# Fitting a nanobody to the helices of PSB27-H1

An asparagine projects from a helix of PSB27-H1, a chloroplast photosystem II repair protein from Arabidopsis thaliana. Its amide can both donate and accept hydrogen bonds, and the surface around it mixes small nonpolar side chains, aromatic rings and several arginines. A series of nanobody variants was compared against this site. All structures and binding effects described here were computed, and none was measured.

Target sequence: AEDEEYIKDTSAVISKVRSTLSMQKTDPNVADAVAELREASNSWVAKYRKEKALLGKASFRDIYSALNAVSGHYVSFGPTAPIPAKRKARILEEMETAEKALTRGR

Starting nanobody: QWQLVESGGGLVQAGGSLRLSCTASGFIFSLHNMGWYRQTAGNEREWVAFIYRDGDTNYADSVKGRFTISRDNAKNTVYLQMNSLKPEDTAVYYCATVRLDLGLTKSWGQGTPVTVSS

This is the structural model for those sequences.
């Protein structure tokens, strides 16, 4: 069903954000991880942005905004530019909040 | 369709102030992080300021303490208050956001020119 598919897809995006932002800046795979996150973000947004029922969900709104922030950073500064620590911490907090909302059907 | 329309540019003396506005439509403005950029002839666009959904802000070193970015979600508008203007601030100013569903391209307005004379 679409609810289960949404939960699965959104959990995968949350996991990708966490894993990408947790990499050391010297990790040789950072650029590839950023590229993978960009593709996952594009796919998730393209799939779900038109579903009106999701626009009211806290999980959707939090993930969408966080992806916009991460993508805005990398588009502005390049795929190897580290996200400032304060901003990274806020994004990771948003991911935890979104995941809790997601598991509650929110 | 997404639209970003900048306004508020003009000619101003060094030391003066201007307030730029950028009105958005076609997307959920309150969920987007917004940026201001500027461009001089023959150069790439330079990042100036960024404002996140949660109100957090970042500025380029060259404008810190002089420029303030803000937003009004009820009006779908982002602002750039520019104080203590210098001739080197002369540029065309653009607002932008990232369009996630089109390969992470920035959506830009047409720009508003700012000229700071000595």
């Amino acid at each position: 069903a679409e609810d289960e598919e949404y939960i699965k897809d959104t959990s995968a995006v949350i996991s990708k954000v966490r894993s990408t932002l947790s990499m050391q800046k010297t990790d040789p795979n950072v650029a590839d991880a950023v590229a993978e996150l960009r593709e996952a973000s594009n796919s998730w947004v393209a799939k779900y942005r038109k579903e009106k029922a999701l626009l009211g969900k806290a999980s959707f709104r939090d993930i969408y905004s966080a992806l916009n922030a991460v993508s805005g950073h990398y588009v502005s500064f390049g795929p190897t530019a580290p996200i400032p620590a304060k901003r990274k911490a806020r994004i990771l907090e948003e991911m935890e909040t979104a995941e809790k909302a997601l598991t509650r059907g929110r | 369709q997404w639209q970003l329309v900048e306004s508020g540019g003009g000619l101003v003396q060094a030391g003066g102030s201007l307030r730029l506005s950028c009105t958005a439509s076609g997307f959920i403005f309150s969920l987007h992080n917004m940026g201001w950029y500027r461009q001089t002839a023959g150069n790439e666009r330079e990042w100036v300021a960024f404002i996140y959904r949660d109100g957090d802000t970042n500025y380029a070193d060259s404008v810190k303490g002089r420029f303030t970015i803000s937003r009004d979600n009820a009006k779908n508008t982002v602002y750039l208050q520019m104080n203590s203007l210098k001739p080197e601030d002369t540029a065309v100013y653009y607002c932008a956001t990232v369009r996630l569903d089109l390969g992470l391209t920035k959506s830009w307005g047409q720009g508003t020119p700012v000229t700071v004379s000595s």

Numbering is sequential along each chain and follows no antibody scheme. In the starting model, that asparagine, target Asn68, hydrogen-bonded to the nanobody's CDR1 and CDR3 loops. CDR2 faced a charged patch around target Arg87, while framework residues met target Ser76 and Phe77. Each candidate was made from, and compared with, the best design up to that point, called the parent. All mutations were in the binder.

## 1. Asp101Tyr

Asp101Tyr came out ahead in the prediction and became the parent. In CDR3, the aspartate had formed a salt bridge with target Arg49 and rested against Val45. Tyrosine gave up the charge pair but still touched both residues and also reached target Ala46. The ring's broader surface may have more than repaid the lost bridge.

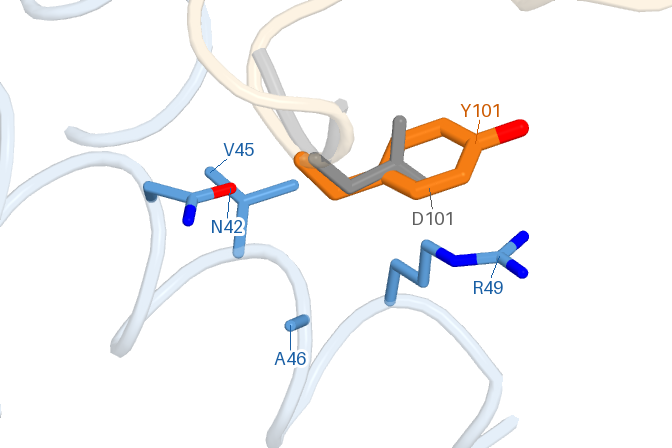
Asp101Tyr, with the old side chain in gray, the new one in orange, and target Asn42, Val45, Ala46 and Arg49 in blue. In every panel, a dashed line is a polar contact in that particular model; the discussion ignores those that don't recur across predictions.

## 2. Leu31Gln + Asp54Gln

Leu31Gln + Asp54Gln was expected to reduce affinity sharply and was dropped. Leu31 in CDR1 had lain against target Arg61 and Tyr64, while Asp54 in CDR2 had paired with target Arg87 and Arg90. The variant could not be placed reliably on the target, so its contacts are unknown. Making the first position polar, neutralizing the second, or both could have been responsible.

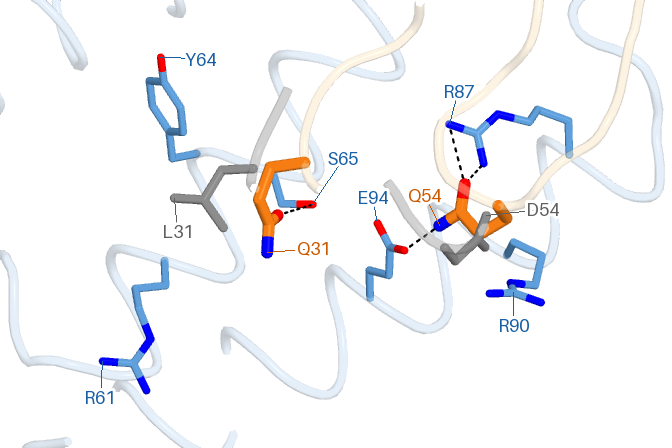
Leu31Gln + Asp54Gln with target Arg61, Tyr64, Arg87 and Arg90.

## 3. Tyr101Asp + Leu104Asn

Tyr101Asp + Leu104Asn finished far ahead in the prediction, and both mutations were carried forward. The restored aspartate recovered its bridge to target Arg49. Further along CDR3, Asn104 kept leucine's contact with target Arg38 and added a hydrogen bond to target Ser71.

Because position 101 had reverted, this candidate differed from the start only by Leu104Asn, which therefore accounts for its lead over the start. An amide plausibly suits a serine hydroxyl better than a hydrocarbon does.

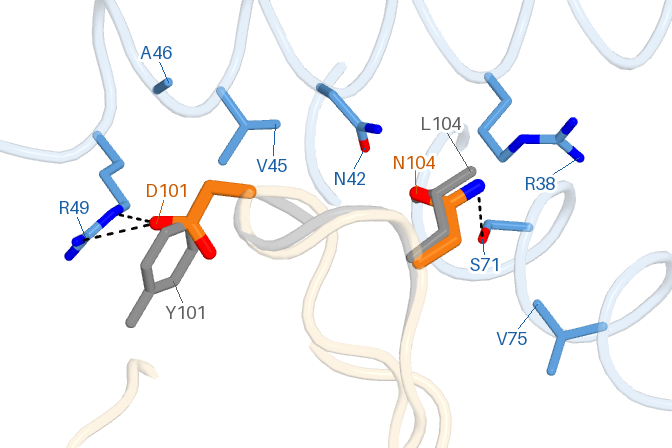
Tyr101Asp + Leu104Asn among target Arg38, Val45, Arg49 and Ser71.

## 4. Ile28Trp + Leu31Tyr

The prediction put Ile28Trp + Leu31Tyr far behind the parent. In CDR1, Ile28 had only grazed target Leu55, whereas tryptophan spread across target Arg49, Leu55, Phe60 and Tyr64. Binder Tyr31 kept leucine's partners. Over in CDR2, however, Asp54 and Asp56 both lost their bridges to target Arg87. The two larger rings may have shifted how the nanobody sat, though neither can be blamed alone.

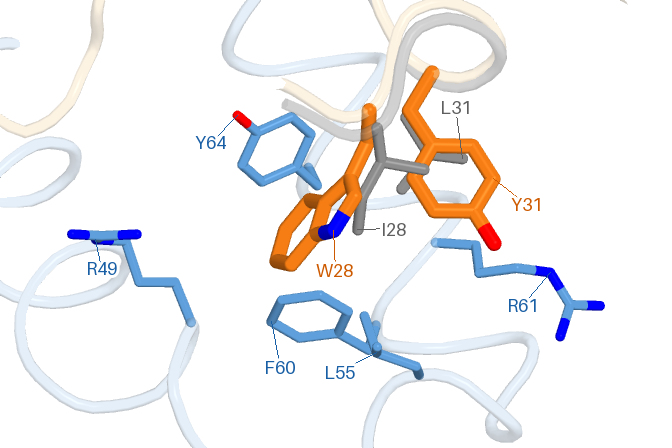
Ile28Trp + Leu31Tyr beside target Arg49, Leu55, Phe60, Arg61 and Tyr64.

## 5. Asp101Glu

Asp101Glu left predicted affinity about unchanged, so aspartate stayed. Glutamate made the same salt bridge to target Arg49 and the same contacts with Val45 and Ala46. This part of CDR3 apparently had room for an extra methylene but gained nothing from it.

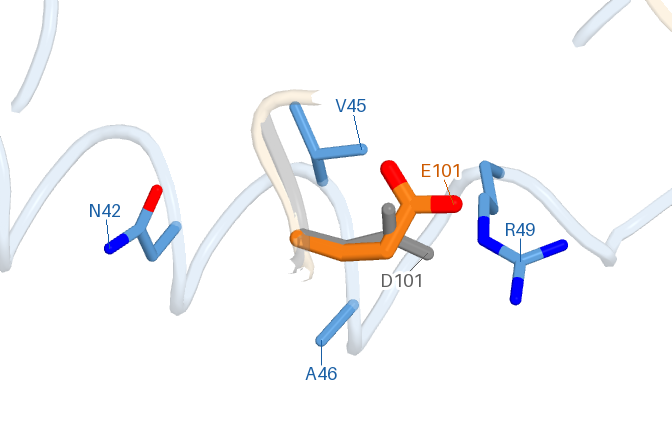
Asp101Glu near target Val45, Ala46 and Arg49.

## 6. Asn104Ala

With Asn104Ala, affinity was expected to fall. Alanine still touched target Arg38 and bonded to it through the backbone, but a methyl group could not replace the hydrogen bond to target Ser71. The CDR2 bridges to target Arg87 also disappeared. The result suggests that asparagine offered something beyond the removal of leucine.

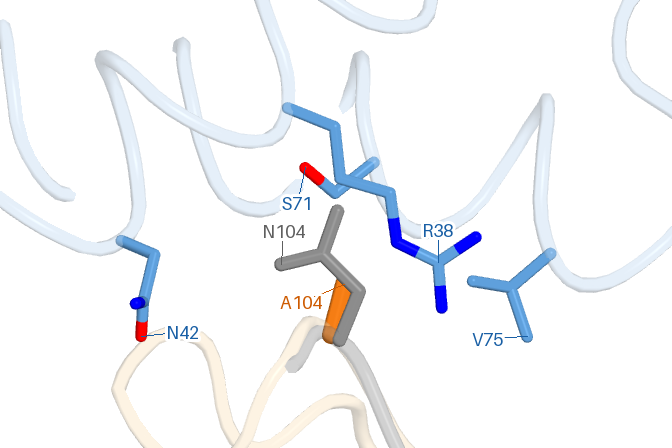
Asn104Ala with target Arg38, Asn42, Ser71 and Val75.

## 7. Tyr52Val + Asp101Lys

Tyr52Val + Asp101Lys fell far behind in the prediction, with no trustworthy model of the complex. Tyr52 in CDR2 had covered target Ala69 and Arg87, and Asp101 in CDR3 had paired with target Arg49. Valine offers less surface, and lysine would bring a positive charge toward an arginine. Either could have hurt, but their effects were not separated.

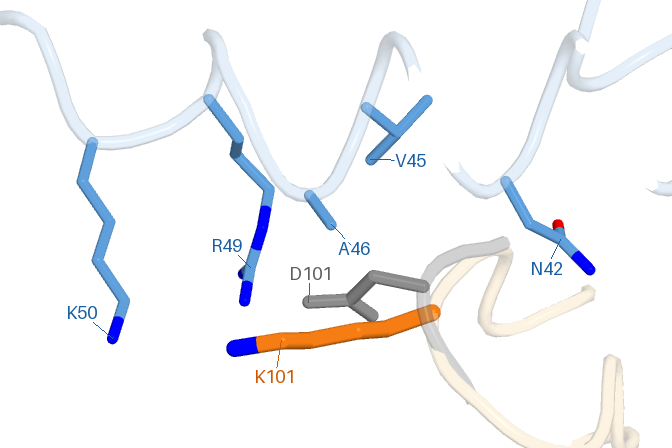
Asp101Lys beside target Val45, Arg49 and Lys50.

## 8. Asp54Trp + Asp101Gln

A large loss of affinity was predicted for Asp54Trp + Asp101Gln. Tryptophan exchanged the salt bridges to target Arg87 and Arg90 for contact with Ala66, Ala69, Arg90 and Ile91, plus a hydrogen bond to Glu94. Binder Gln101 retained only target Val45. The new packing came with lost charge pairs in two loops at once, which may have been too costly a trade.

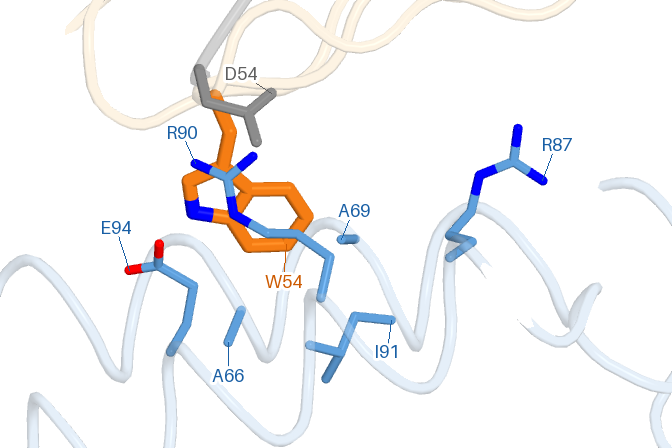
Asp54Trp among target Ala66, Ala69, Arg87, Arg90, Ile91 and Glu94.

## 9. Asp101Trp

Asp101Trp came out slightly behind in the prediction. Like tyrosine earlier, tryptophan lay against target Val45, Ala46 and Arg49 without a salt bridge. Tyrosine had come out ahead, though in a parent carrying Leu104, so loss of charge is not a sufficient explanation. The contacts do not reveal why the two rings fared differently.

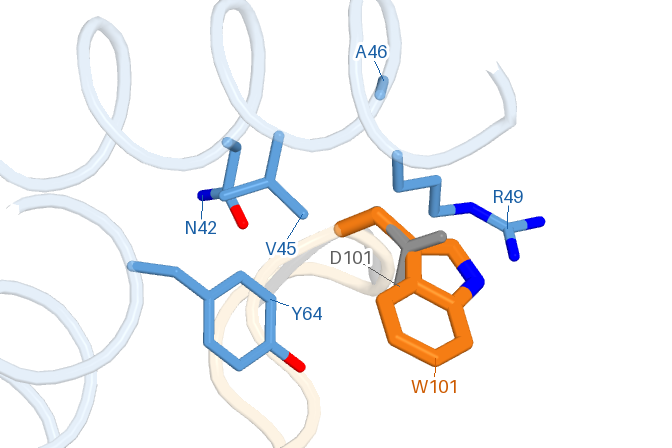
Asp101Trp near target Val45, Ala46, Arg49 and Tyr64.

## 10. Leu100Tyr

Leu100Tyr was expected to reduce affinity. This CDR3 leucine had nestled among target Val45, Leu67 and Asn68. Tyrosine also reached target Tyr64 and Ser71 and hydrogen-bonded to the helix backbone, yet binder Asp54 and Asp56 lost their bridges to target Arg87. Accommodating the ring may have disturbed the fit elsewhere.

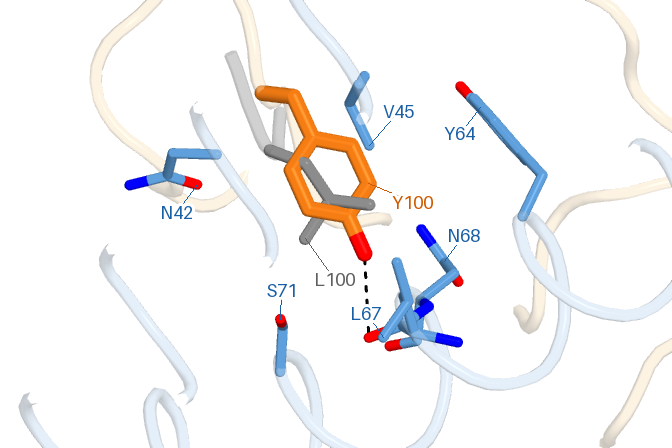
Leu100Tyr with target Val45, Tyr64, Leu67, Asn68 and Ser71.

## 11. Leu31Val

Leu31Val landed far behind the parent in the prediction. Valine kept the contacts with target Arg61 and Tyr64, along with the backbone hydrogen bond to Ser65, so the contacts do not explain a loss this large. Being shorter and branched nearer the backbone, it may have filled the space less well or altered the shape of CDR1.

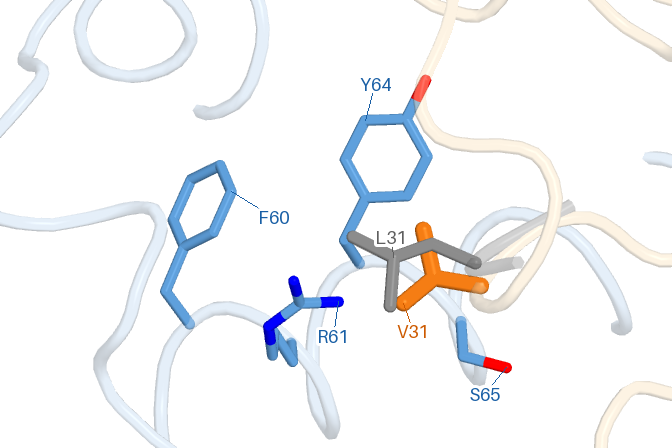
Leu31Val beside target Phe60, Arg61, Tyr64 and Ser65.

## 12. Asn104Gln

Asn104Gln trailed the parent in predicted affinity. The longer amide kept the hydrogen bond to target Ser71 and added others to Asn42 and the Arg38 backbone. Meanwhile, binder Asp101 lost touch with target Val45, and binder Asp54 lost its bridge to target Arg87. The extra reach may have bought local bonds at the expense of the wider interface.

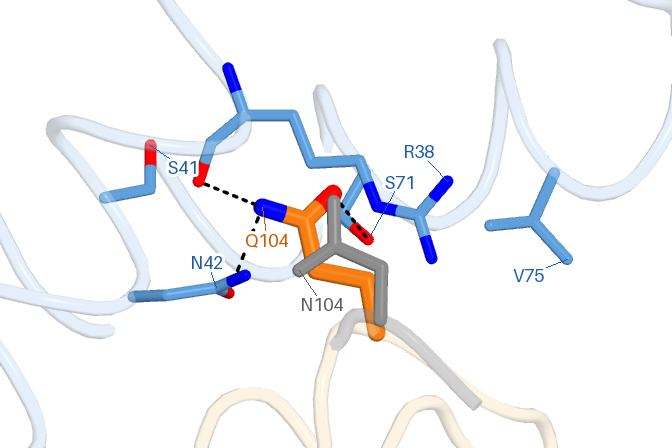
Asn104Gln among target Arg38, Ser41, Asn42 and Ser71.

## 13. Arg53Ser

Arg53Ser was expected to reduce affinity greatly. The CDR2 arginine had formed a salt bridge with target Asp62, despite lying near the positive charge of target Arg61. Serine removed both interactions and hydrogen-bonded to target Ser65. The bonds from binder Leu31 to target Ser65 and from binder Tyr37 to target Ser76 were also lost. Arginine's bridge and reach probably outweighed the nearby repulsion.

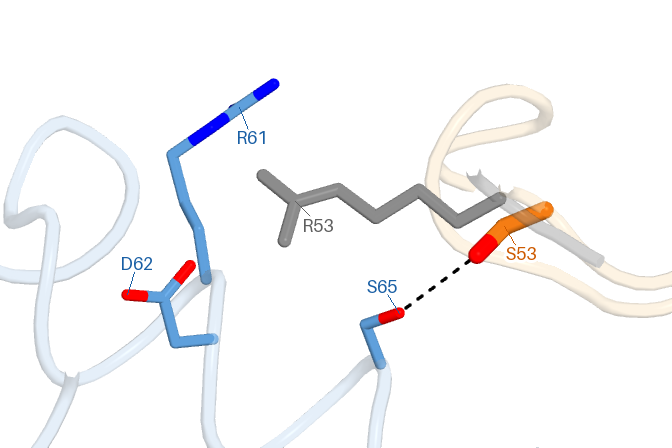
Arg53Ser with target Arg61, Asp62 and Ser65.

## 14. Asn33Thr

Asn33Thr came out far ahead in the prediction and joined Asn104 in the new parent. At the end of CDR1, threonine gave up asparagine's side-chain hydrogen bonds to target Ser65 and Asn68, keeping the backbone bond to Asn68 and the contact with Ala69. Elsewhere, binder Phe50 gained contact with target Gly72, and binder Asp56 paired with target Lys86. A more compact residue may have let the surfaces settle together better. Interface hydrogen bonds replace bonds to water, so losing them need not be costly.

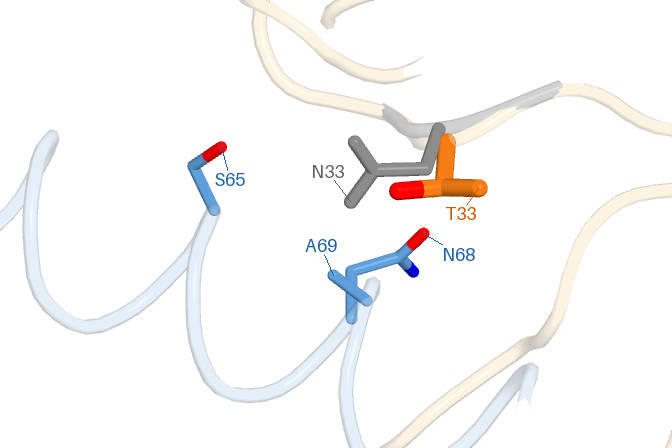
Asn33Thr beside target Ser65, Asn68 and Ala69.

## 15. Asn58Leu

Asn58Leu ran about level with the parent in the prediction and was not kept. Both side chains at this CDR2 position merely brushed target Pro84. With so little contact, the switch from polar to nonpolar probably had little to act on.

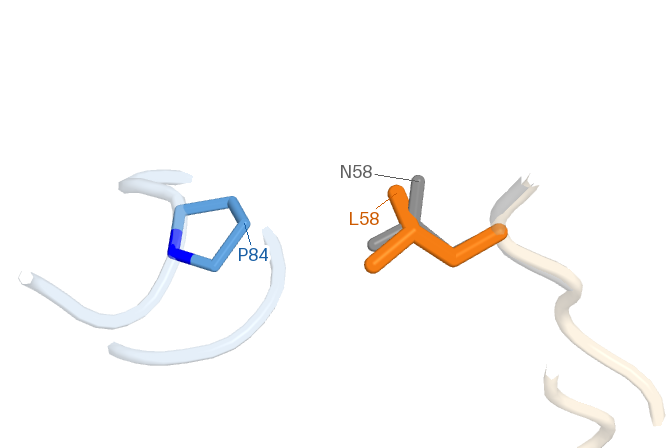
Asn58Leu near target Pro84.

## 16. Asp54Tyr

For Asp54Tyr, predicted affinity held roughly steady, and the parent was retained. Tyrosine lost the bridges to target Arg87 and Arg90 and only skimmed Asp62 and Glu94. It also removed a negative charge from beside target Glu94, while binder Asp56 picked up contact with target Arg90. These effects may have cancelled, leaving the Asp54 bridges dispensable in this parent.

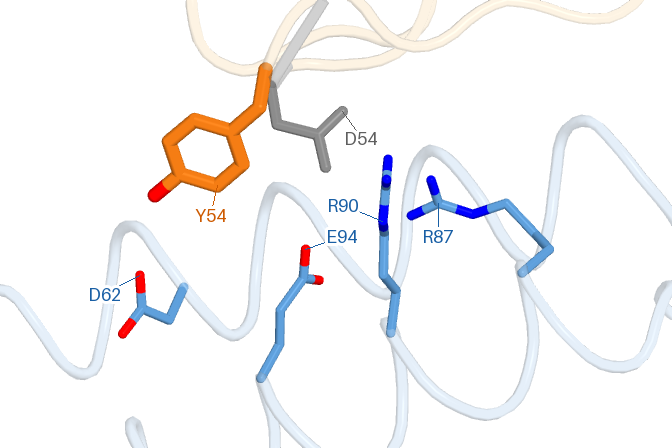
Asp54Tyr with target Asp62, Arg87, Arg90 and Glu94.

## 17. Asn104His

Asn104His made no clear difference to the prediction, so asparagine remained. In this parent, binder Asn104 bonded to target Asn42 as well as Ser71. Histidine lost the Asn42 bonds but kept the one to Ser71 and added another to the backbone of target Arg38. Its ring can place a nitrogen at about the same reach as asparagine's, which may explain why it substituted better than glutamine had.

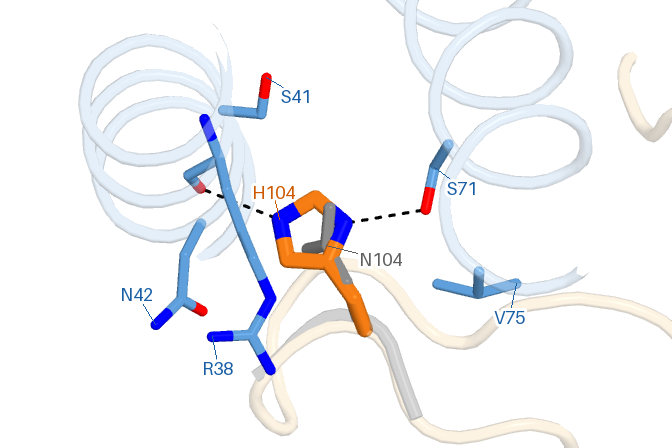
Asn104His among target Arg38, Asn42 and Ser71.

## 18. His32Tyr + Gly103Thr

His32Tyr + Gly103Thr came out behind in the prediction and was set aside. In CDR1, tyrosine still lay against target Tyr64 and Asn68 but lost histidine's hydrogen bond to Asn68. In CDR3, the glycine backbone had bonded to target Arg38 and Asn42, whereas threonine made no lasting contact. Binder Asp101 also slipped off target Val45 and Ala46. The loop may have relied on glycine's flexibility, but neither mutation was tested alone.

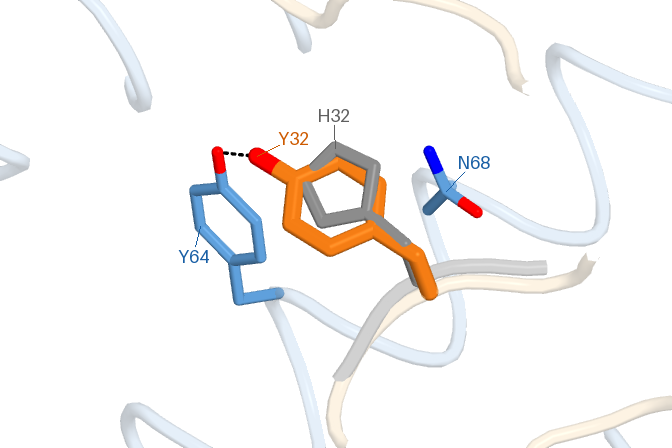
His32Tyr beside target Tyr64 and Asn68.

## The final design

Candidate 14 was the best overall, differing from the start by Asn33Thr + Leu104Asn. It came out far ahead of the starting nanobody in the prediction, and its interface was modelled with confidence.

Final nanobody: QWQLVESGGGLVQAGGSLRLSCTASGFIFSLHTMGWYRQTAGNEREWVAFIYRDGDTNYADSVKGRFTISRDNAKNTVYLQMNSLKPEDTAVYYCATVRLDLGNTKSWGQGTPVTVSS

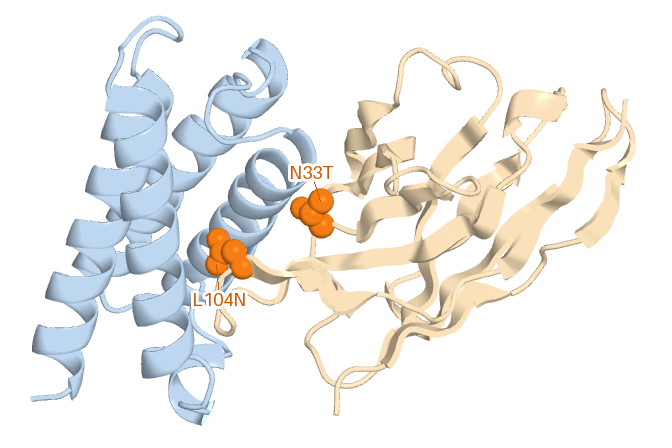
The whole final complex, with the target in pale blue, the binder in pale orange, and the side chains changed by Asn33Thr + Leu104Asn as orange spheres.

## What PSB27-H1 wants from a binder

The predictions favor compact side chains along the helix carrying target Asn68. At binder position 33, threonine was preferred to asparagine. At 104, the preference was for a polar group of modest reach that could bond to target Ser71: asparagine or histidine, over leucine, alanine or glutamine.

They also favor keeping binder Leu31 against target Arg61 and Tyr64, binder Leu100 against target Val45 and Leu67, and binder Arg53 paired with target Asp62. Binder His32, Tyr52 and Gly103 are reasonable to retain, although each was changed only in a pair. Binder Tyr37, Trp47, Phe50 and Asp56 extended the modelled interface but were never varied.

There was more freedom at binder position 58, at 54, which tolerated tyrosine, and at 101, which accepted either acid and, in the starting design, preferred tyrosine. The predictions argue against shortening Leu31, enlarging positions 28 and 31 together, putting tyrosine at 100, or removing the acids at 54 and 101 at once. Several larger side chains added local contacts while distant salt bridges were lost, so each mutation is best judged across the whole modelled interface.